Swaps in an antibody against toxin RelE2

The target is the bacterial toxin RelE2: MPIVWLPAAVQDIIHIRTYISDNDPVSARNVAQRIDQSVSNLAKMPNMGRPGRLLGTRELVVSGTPYLAVYRVQNSRVEILRVLHGRQPFPDNDTI

The starting antibody Fv, numbered sequentially along each chain: VH: QVQLQQSGAELVRAGSSVKMSCKASGYTFTNSFMNWVKQRPGQGLEWIGYIFVIIGSTSYNEKFKGKTTLTVDRSSSTAYMQLRSLTSEDAAVYFCARGIVKGKYPPHGMLDSWGQGTTLTVSS VL: DIQMTQTTSSLSASLGDRVTISCRASQDVSSYLNWYQQKPDGTVKLLIYYASKLESGVPSRFSGSGSGTDYSLTISNLEHEDIATYFCQQGNSYTSTFGGGTKLEIK

The predicted pose of the binder on its target:
């Protein structure tokens, strides 16, 4: 099942990478790798995330990081909607 | 100014592999998708796949799975495409092309800057 | 996959003419439709994105229109430099697909 990165998720990744790289470049590379590994598993196991706080979504904790991927399975693909820090205020449906 | 400089023409024997490169400059390489596109002589354009540079995630056209491997070297701002088990049907010009976020548009589906192309010739 | 069809493979026109190139998608692409120009030397550039948005540096005589499954590229005031092949491309699905191209010649 293909993985599609929606614009908000791409911006989330860019923001996360920029923030970490300014403070700890080694950690930025590690977080990027963990995000890739965790999200790639959804291609084969699209239901491995927990049911999300937003209707119609699921959430995958990115192992070894404080981040989670908000996603949905739709149109025979996994759509990555957001990548959020676990302590961020959760967006409403209008921001996805 | 955005530039994508591709490696030179390749002449390669059928059955072997080739790896071609696309060096990016004039923008933040990691914040983009690098796409690859095939064009056989006198034919249209065929999308091969992309790599989301910042995290290394790849997506392939099903036709090219098993044929193609996309990688990046972020330190040199260079993307690579490897083709294996070459046949005469692989003889083509191969382009790299950048995708970026523009508004709500899916960033991997709009190719705003293109390399000059790398010509691959396959000999028997 | 979404199939993109450009039924006109070749088009001949005169300098100063207005031409329209059509593109049809096999399903709704929600205006995630782009147009590219390939010059005779093989170089490719983006002209129009999101069906109607003009890319920076592209002359205003190029315009795009359409929605759903039917899209078109219009070139007004044809110039010699517009000799090229024009491709539509859908960017709505995970698999990007191109039309077969329309070659424009100036007679």

All structures and outcomes here are computed predictions, with no assay behind them.

Problem 1. The baseline, the best design so far, is initially the starting antibody. In CDR-H2, heavy-chain Y50 hydrogen-bonds to the backbone of target I3, and heavy-chain F52 rests against target W5, V10 and I13. Is Y50D + F52Y predicted to bind better or worse?

Solution. Far worse, so the baseline stays. The variant cannot be placed reliably on the target. Both swaps add polarity beside hydrophobic residues, which may be costly, but this trial cannot separate them.

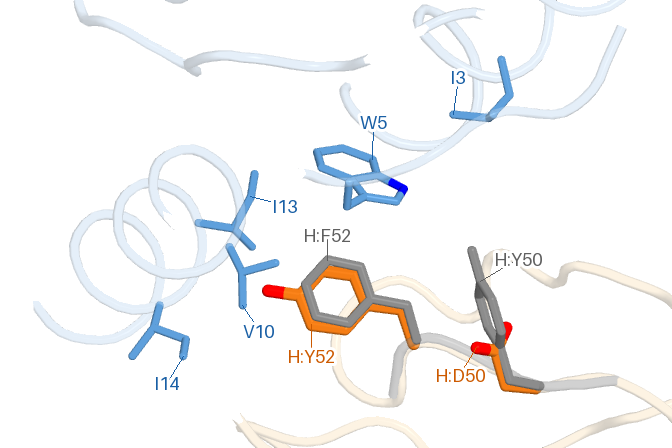
Heavy-chain Y50D + F52Y laid onto the earlier pose, with old side chains gray, new ones orange and target I3, W5, V10, I13 and I14 blue. Dashes in these pictures mark polar contacts in a single prediction; only those that persist from model to model count as bonds in the text.

Problem 2. Heavy-chain N31, in CDR-H1, lies against target I14. What does N31D do to predicted affinity?

Solution. It reduces it sharply, and the swap is dropped. No dependable pose emerges. Aspartate keeps asparagine's size while adding a negative charge, but the contacts do not explain such a loss in this background.

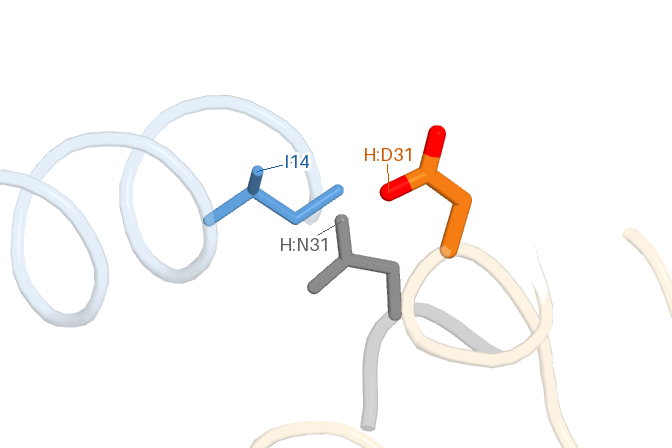
Heavy-chain N31D beside target I14.

Problem 3. Heavy-chain G56, in CDR-H2, just grazes target D36. Would the G56D variant be preferred over the baseline?

Solution. No; predicted binding is about the same, and the baseline stands. The new aspartate also grazes target D36, perhaps too lightly for repulsion to matter. Heavy-chain F33 and H108 gain contacts with target W5 and V4 respectively, while heavy-chain Y50 loses its hydrogen bond.

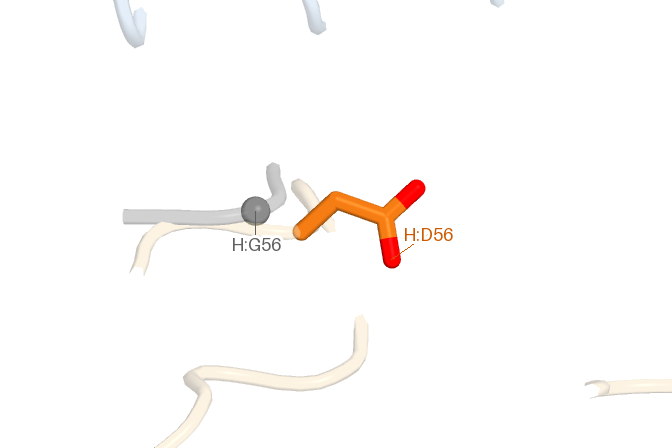
Heavy-chain G56D, with no target residue near enough to draw.

Problem 4. Heavy-chain I55, in CDR-H2, contacts target W5, A32 and D36. Light-chain Y94, in CDR-L3, covers target P2 and V4. Should we expect better or worse binding from heavy-chain I55K + light-chain Y94L?

Solution. Much worse; the model finds no convincing pose, and neither swap is kept. Lysine might pair with target D36, but it also brings a charge to nonpolar W5 and A32. That is a plausible cost, though neither swap is isolated.

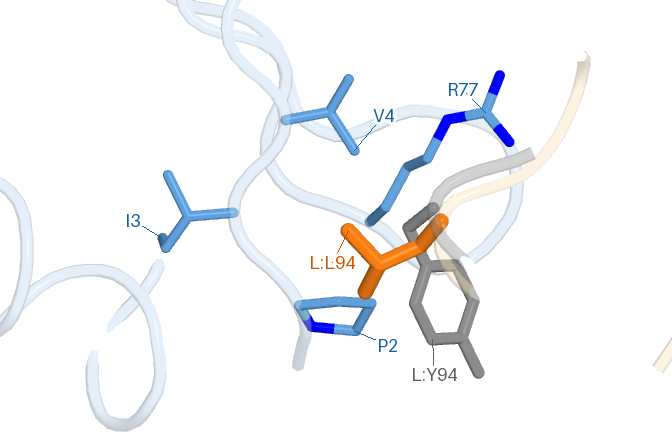
Light-chain Y94L laid onto the earlier pose, with target P2, I3, V4 and R77.

Problem 5. Heavy-chain T30, in CDR-H1, has no consistent target contact, while heavy-chain I55 meets target W5, A32 and D36. How does T30Q + I55L affect predicted affinity?

Solution. It raises it, and this variant becomes the baseline. Heavy-chain Q30 brushes target R17, and heavy-chain L55 keeps target W5 and A32 while trading D36 for I13. Heavy-chain Y50 loses its hydrogen bond, and heavy-chain R74 no longer sits near the like-charged target R17. A better hydrophobic fit or less repulsion could explain the gain, which belongs to the pair.

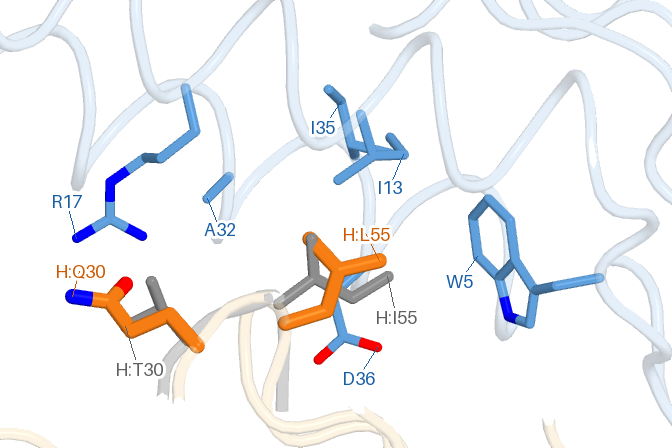
Heavy-chain T30Q + I55L with target W5, I13, R17, A32, I35 and D36.

Problem 6. Heavy-chain L55 now nestles against target W5, I13 and A32. Would L55F be preferred for engaging the target?

Solution. No, the baseline is predicted to bind better, so leucine stays. Phenylalanine keeps those contacts and adds target D36, but heavy-chain F52 loses target I13. The larger ring may crowd its neighbor on their shared patch.

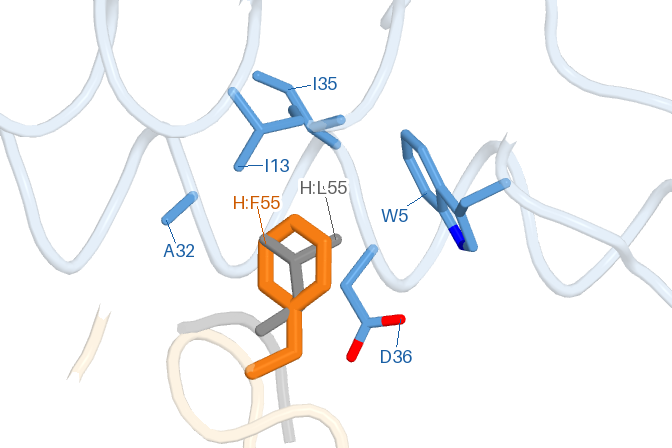
Heavy-chain L55F with target W5, I13, A32, I35 and D36.

Problem 7. Heavy-chain K104, in CDR-H3, makes only glancing contact with target P7. Is K104L predicted to bind better or worse than the baseline?

Solution. Far worse, and lysine is retained. The variant has no trustworthy pose. So faint a contact does not explain this; the loop may need a charged, solvent-friendly residue here.

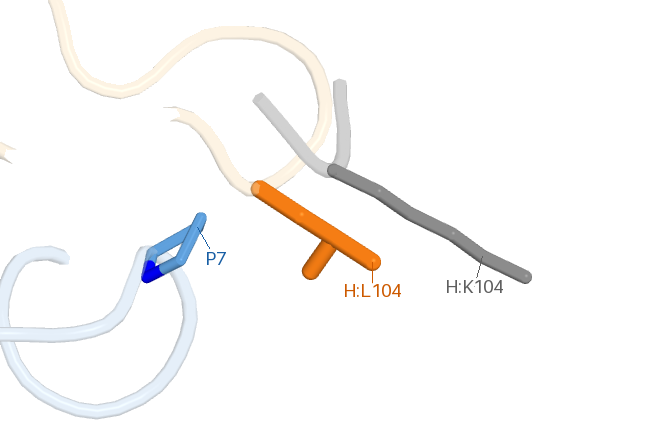
Heavy-chain K104L laid onto the earlier pose, near target P7.

Problem 8. Heavy-chain F52 sits against target W5, V10 and I13. What does F52Y alone do to computed affinity?

Solution. It lowers it greatly, and the baseline is unchanged. Again the complex cannot be modelled with confidence. Tyrosine adds only a hydroxyl, which probably finds neither room nor a partner in this hydrophobic patch. This swap could account for trial 1, leaving heavy-chain Y50D's own effect unknown.

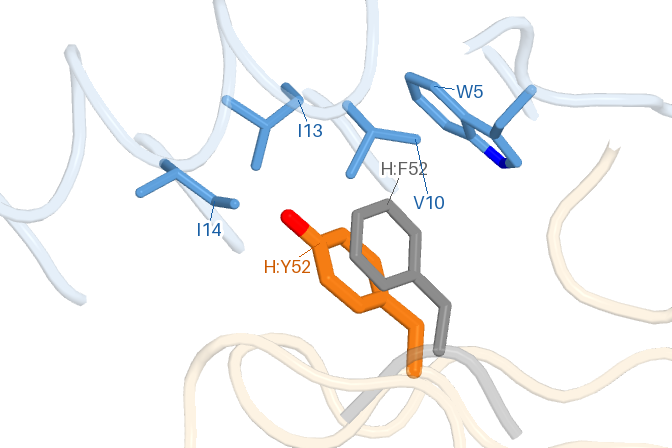
Heavy-chain F52Y laid onto the earlier pose, with target W5, V10, I13 and I14.

Problem 9. Heavy-chain N31 still touches target I14, and the baseline now carries heavy-chain T30Q + I55L. Would N31D be preferred in this setting?

Solution. Yes, it is predicted to bind better and joins the baseline. Heavy-chain D31 keeps target I14 and forms a salt bridge with target R17, which heavy-chain Q30 now leans on too. The heavy-chain I54 backbone gains a hydrogen bond to target R29, although heavy-chain R74 comes near that same positive residue. The salt bridge is the likely benefit. Given trial 2, it seems to need the earlier swaps to position the loops.

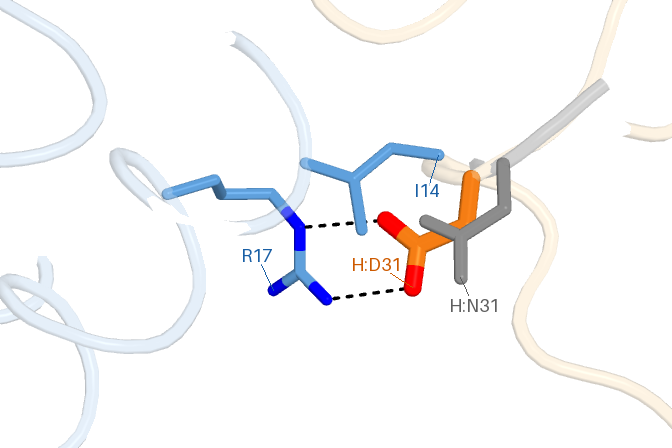
Heavy-chain N31D with target I14 and R17.

Problem 10. Heavy-chain I54, in CDR-H2, fits against target I13, I14 and R17, and its backbone hydrogen-bonds to target R29. Does predicted binding improve or drop with I54L?

Solution. It drops steeply, so isoleucine stays. Leucine touches target R17 and A32 but loses I13, I14 and the hydrogen bond. Heavy-chain L55 also loses target I13 and I35, and heavy-chain S57 its hydrogen bond to target D36. Isoleucine branches closer to the backbone than leucine does, and that shape apparently seats the whole loop.

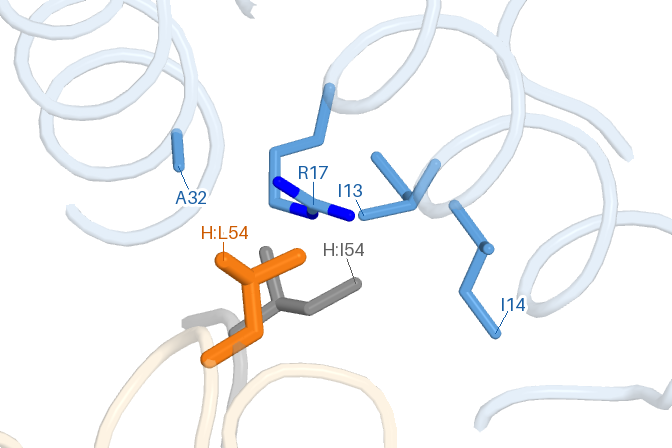
Heavy-chain I54L with target I13, I14, R17 and A32.

Problem 11. Heavy-chain V53, in CDR-H2, makes no lasting contact with the target. What is V53P expected to do to affinity?

Solution. It reduces it heavily in the prediction and is discarded. Proline makes no stable contact either, while heavy-chain F52 loses target V10 and heavy-chain V101 loses target Q11. Proline restricts the backbone and removes an amide hydrogen, so it probably distorts the loop between two important side chains.

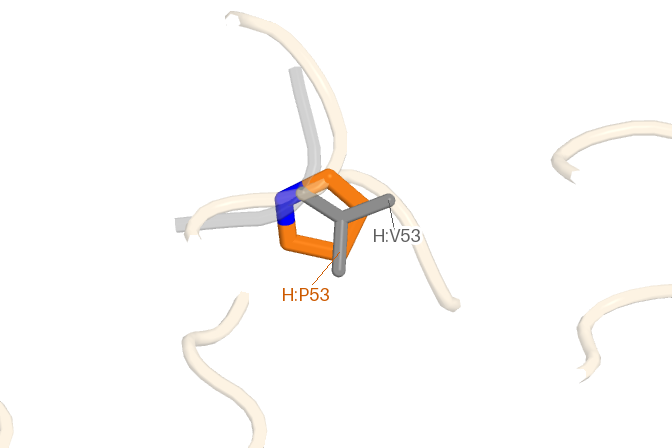
Heavy-chain V53P, with no target residue within drawing range.

Problem 12. Heavy-chain P106, in CDR-H3, lightly brushes target P7. Would P106V be preferred over the baseline?

Solution. Yes, its predicted binding is better, and it becomes the baseline. Valine touches target P7 just as lightly, so the contacts offer no explanation. Removing proline's constraint may let the loop settle more favorably.

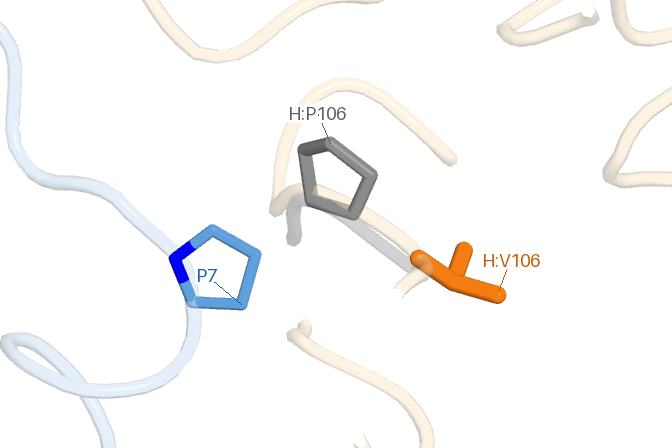
Heavy-chain P106V near target P7.

Problem 13. Next door, heavy-chain Y105 also skims target P7. Is Y105K predicted to bind better or worse?

Solution. Neither; it is about the same, and tyrosine stays. Lysine keeps the faint contact, while heavy-chain L55 loses target I13 at no evident cost. Accepting both a ring and a charge suggests that this position is largely exposed.

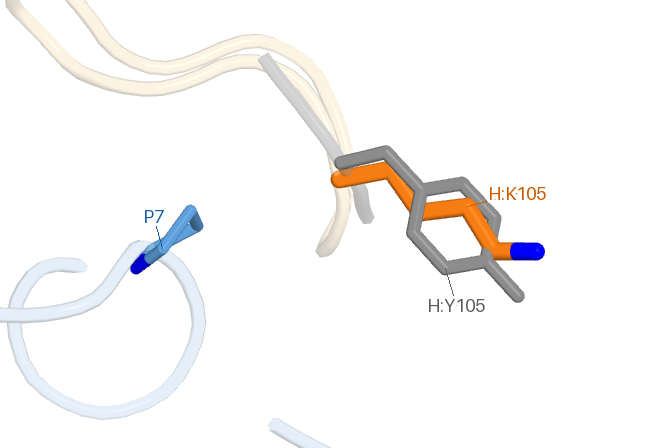
Heavy-chain Y105K near target P7.

Problem 14. Light-chain Y94 now lies against target P2, V4 and R77. What does Y94F do to modelled affinity?

Solution. It leaves it essentially alone, and the baseline holds. Phenylalanine keeps the same contacts, so the hydroxyl appears dispensable.

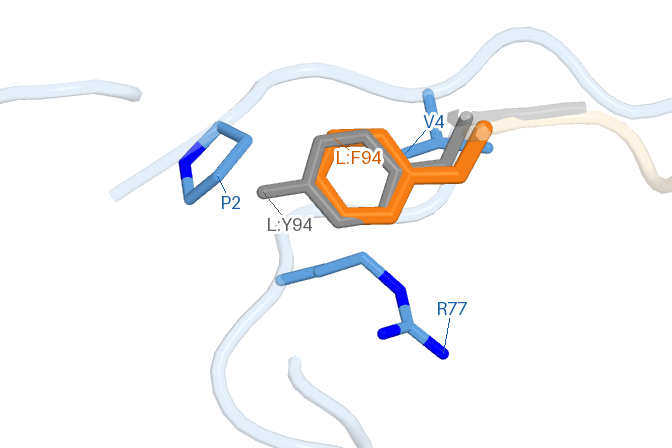
Light-chain Y94F with target P2, V4 and R77.

Problem 15. The backbone of heavy-chain G103, in CDR-H3, hydrogen-bonds to target Q11. Light-chain S93, in CDR-L3, hydrogen-bonds to the backbone of target W5 and touches target L6. Would heavy-chain G103A + light-chain S93G be preferred?

Solution. No, the baseline is predicted to bind far better and is kept. Neither new residue holds a regular contact. Alanine may disfavor a backbone shape open to glycine, while losing serine removes a hydrogen-bonding hydroxyl. Either or both could be responsible.

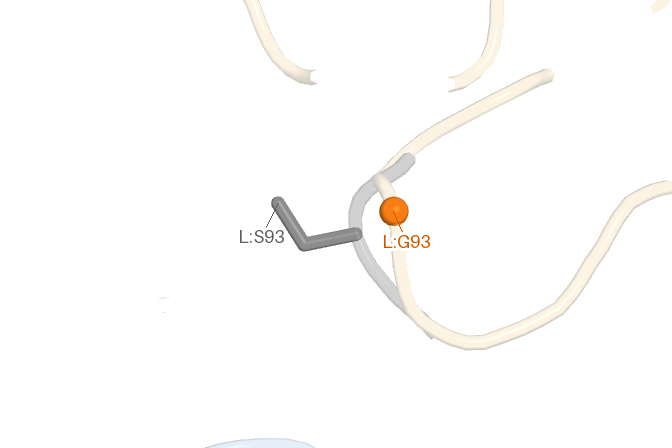
Light-chain S93G, with the old binder laid onto the new pose and no target residue close enough to draw.

Problem 16. Heavy-chain I54 still meets target I13, I14 and R17, with its backbone bonded to target R29. Should I54G bind better or worse, by prediction?

Solution. Far worse, and the baseline stays. No credible pose is found. Glycine removes the side chain and loosens the backbone. Together with trial 10, this suggests the site needs both hydrophobic bulk and isoleucine's particular shape.

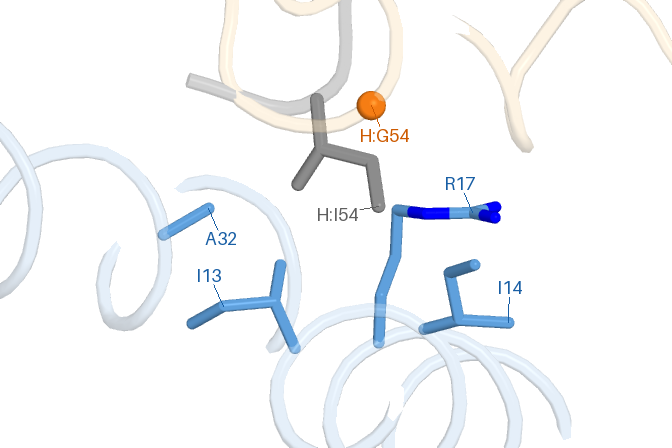
Heavy-chain I54G with target I13, I14, R17 and A32.

Problem 17. Light-chain Y94 contacts target P2, V4 and R77. How does Y94N change predicted affinity?

Solution. It leaves it about level, so the swap is not adopted. Asparagine keeps target V4 and R77 but loses P2. Even the ring seems optional, which points toward heavy-chain I55K as the trouble in trial 4, although light-chain Y94L is never tried alone.

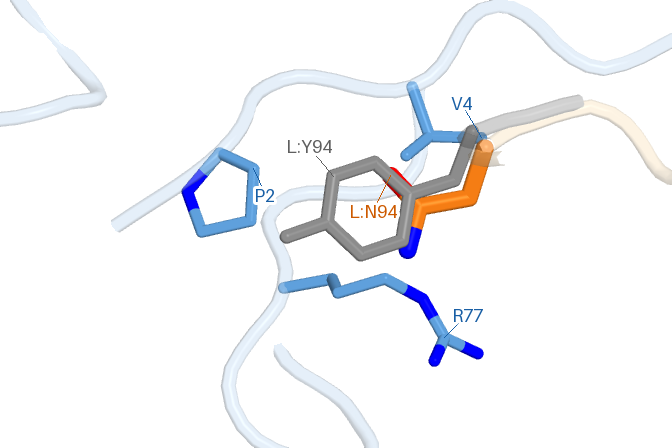
Light-chain Y94N with target P2, V4 and R77.

The best design overall comes from trial 12 and carries heavy-chain T30Q + N31D + I55L + P106V. It has a confidently modelled interface and is predicted to bind far better than the start.

Its sequence is: VH: QVQLQQSGAELVRAGSSVKMSCKASGYTFQDSFMNWVKQRPGQGLEWIGYIFVILGSTSYNEKFKGKTTLTVDRSSSTAYMQLRSLTSEDAAVYFCARGIVKGKYVPHGMLDSWGQGTTLTVSS VL: DIQMTQTTSSLSASLGDRVTISCRASQDVSSYLNWYQQKPDGTVKLLIYYASKLESGVPSRFSGSGSGTDYSLTISNLEHEDIATYFCQQGNSYTSTFGGGTKLEIK

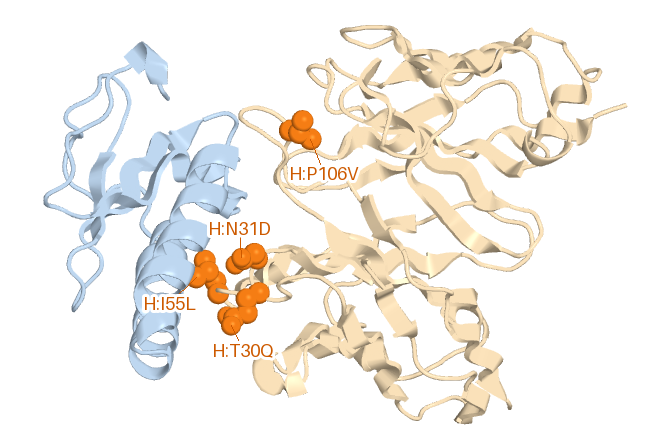
The whole final complex, with the target pale blue, the binder pale orange and side chains that differ from the start as orange spheres.

The predictions favor a closely fitted hydrophobic core over target W5, V10, I13, I14 and A32. On the heavy chain, that means phenylalanine at 52, isoleucine at 54 and leucine at 55, with F33 and V101 also covering target V10. Beside this core, they favor heavy-chain aspartate at 31 to pair with target R17, though only with heavy-chain Q30 and L55 in place. They also prefer valine to proline at heavy-chain 106, and support keeping heavy-chain G103 and light-chain S93, tested only together, for their hydrogen bonds to target Q11 and W5.

Heavy-chain 56 and 105 and light-chain 94 tolerate the swaps tried there singly, without predicted gain. The changes to avoid, by these predictions, are on the heavy chain: a hydroxyl at 52, proline at 53, a reshaped or missing side chain at 54, a bulky ring and probably a charge at 55, and leucine in place of K104.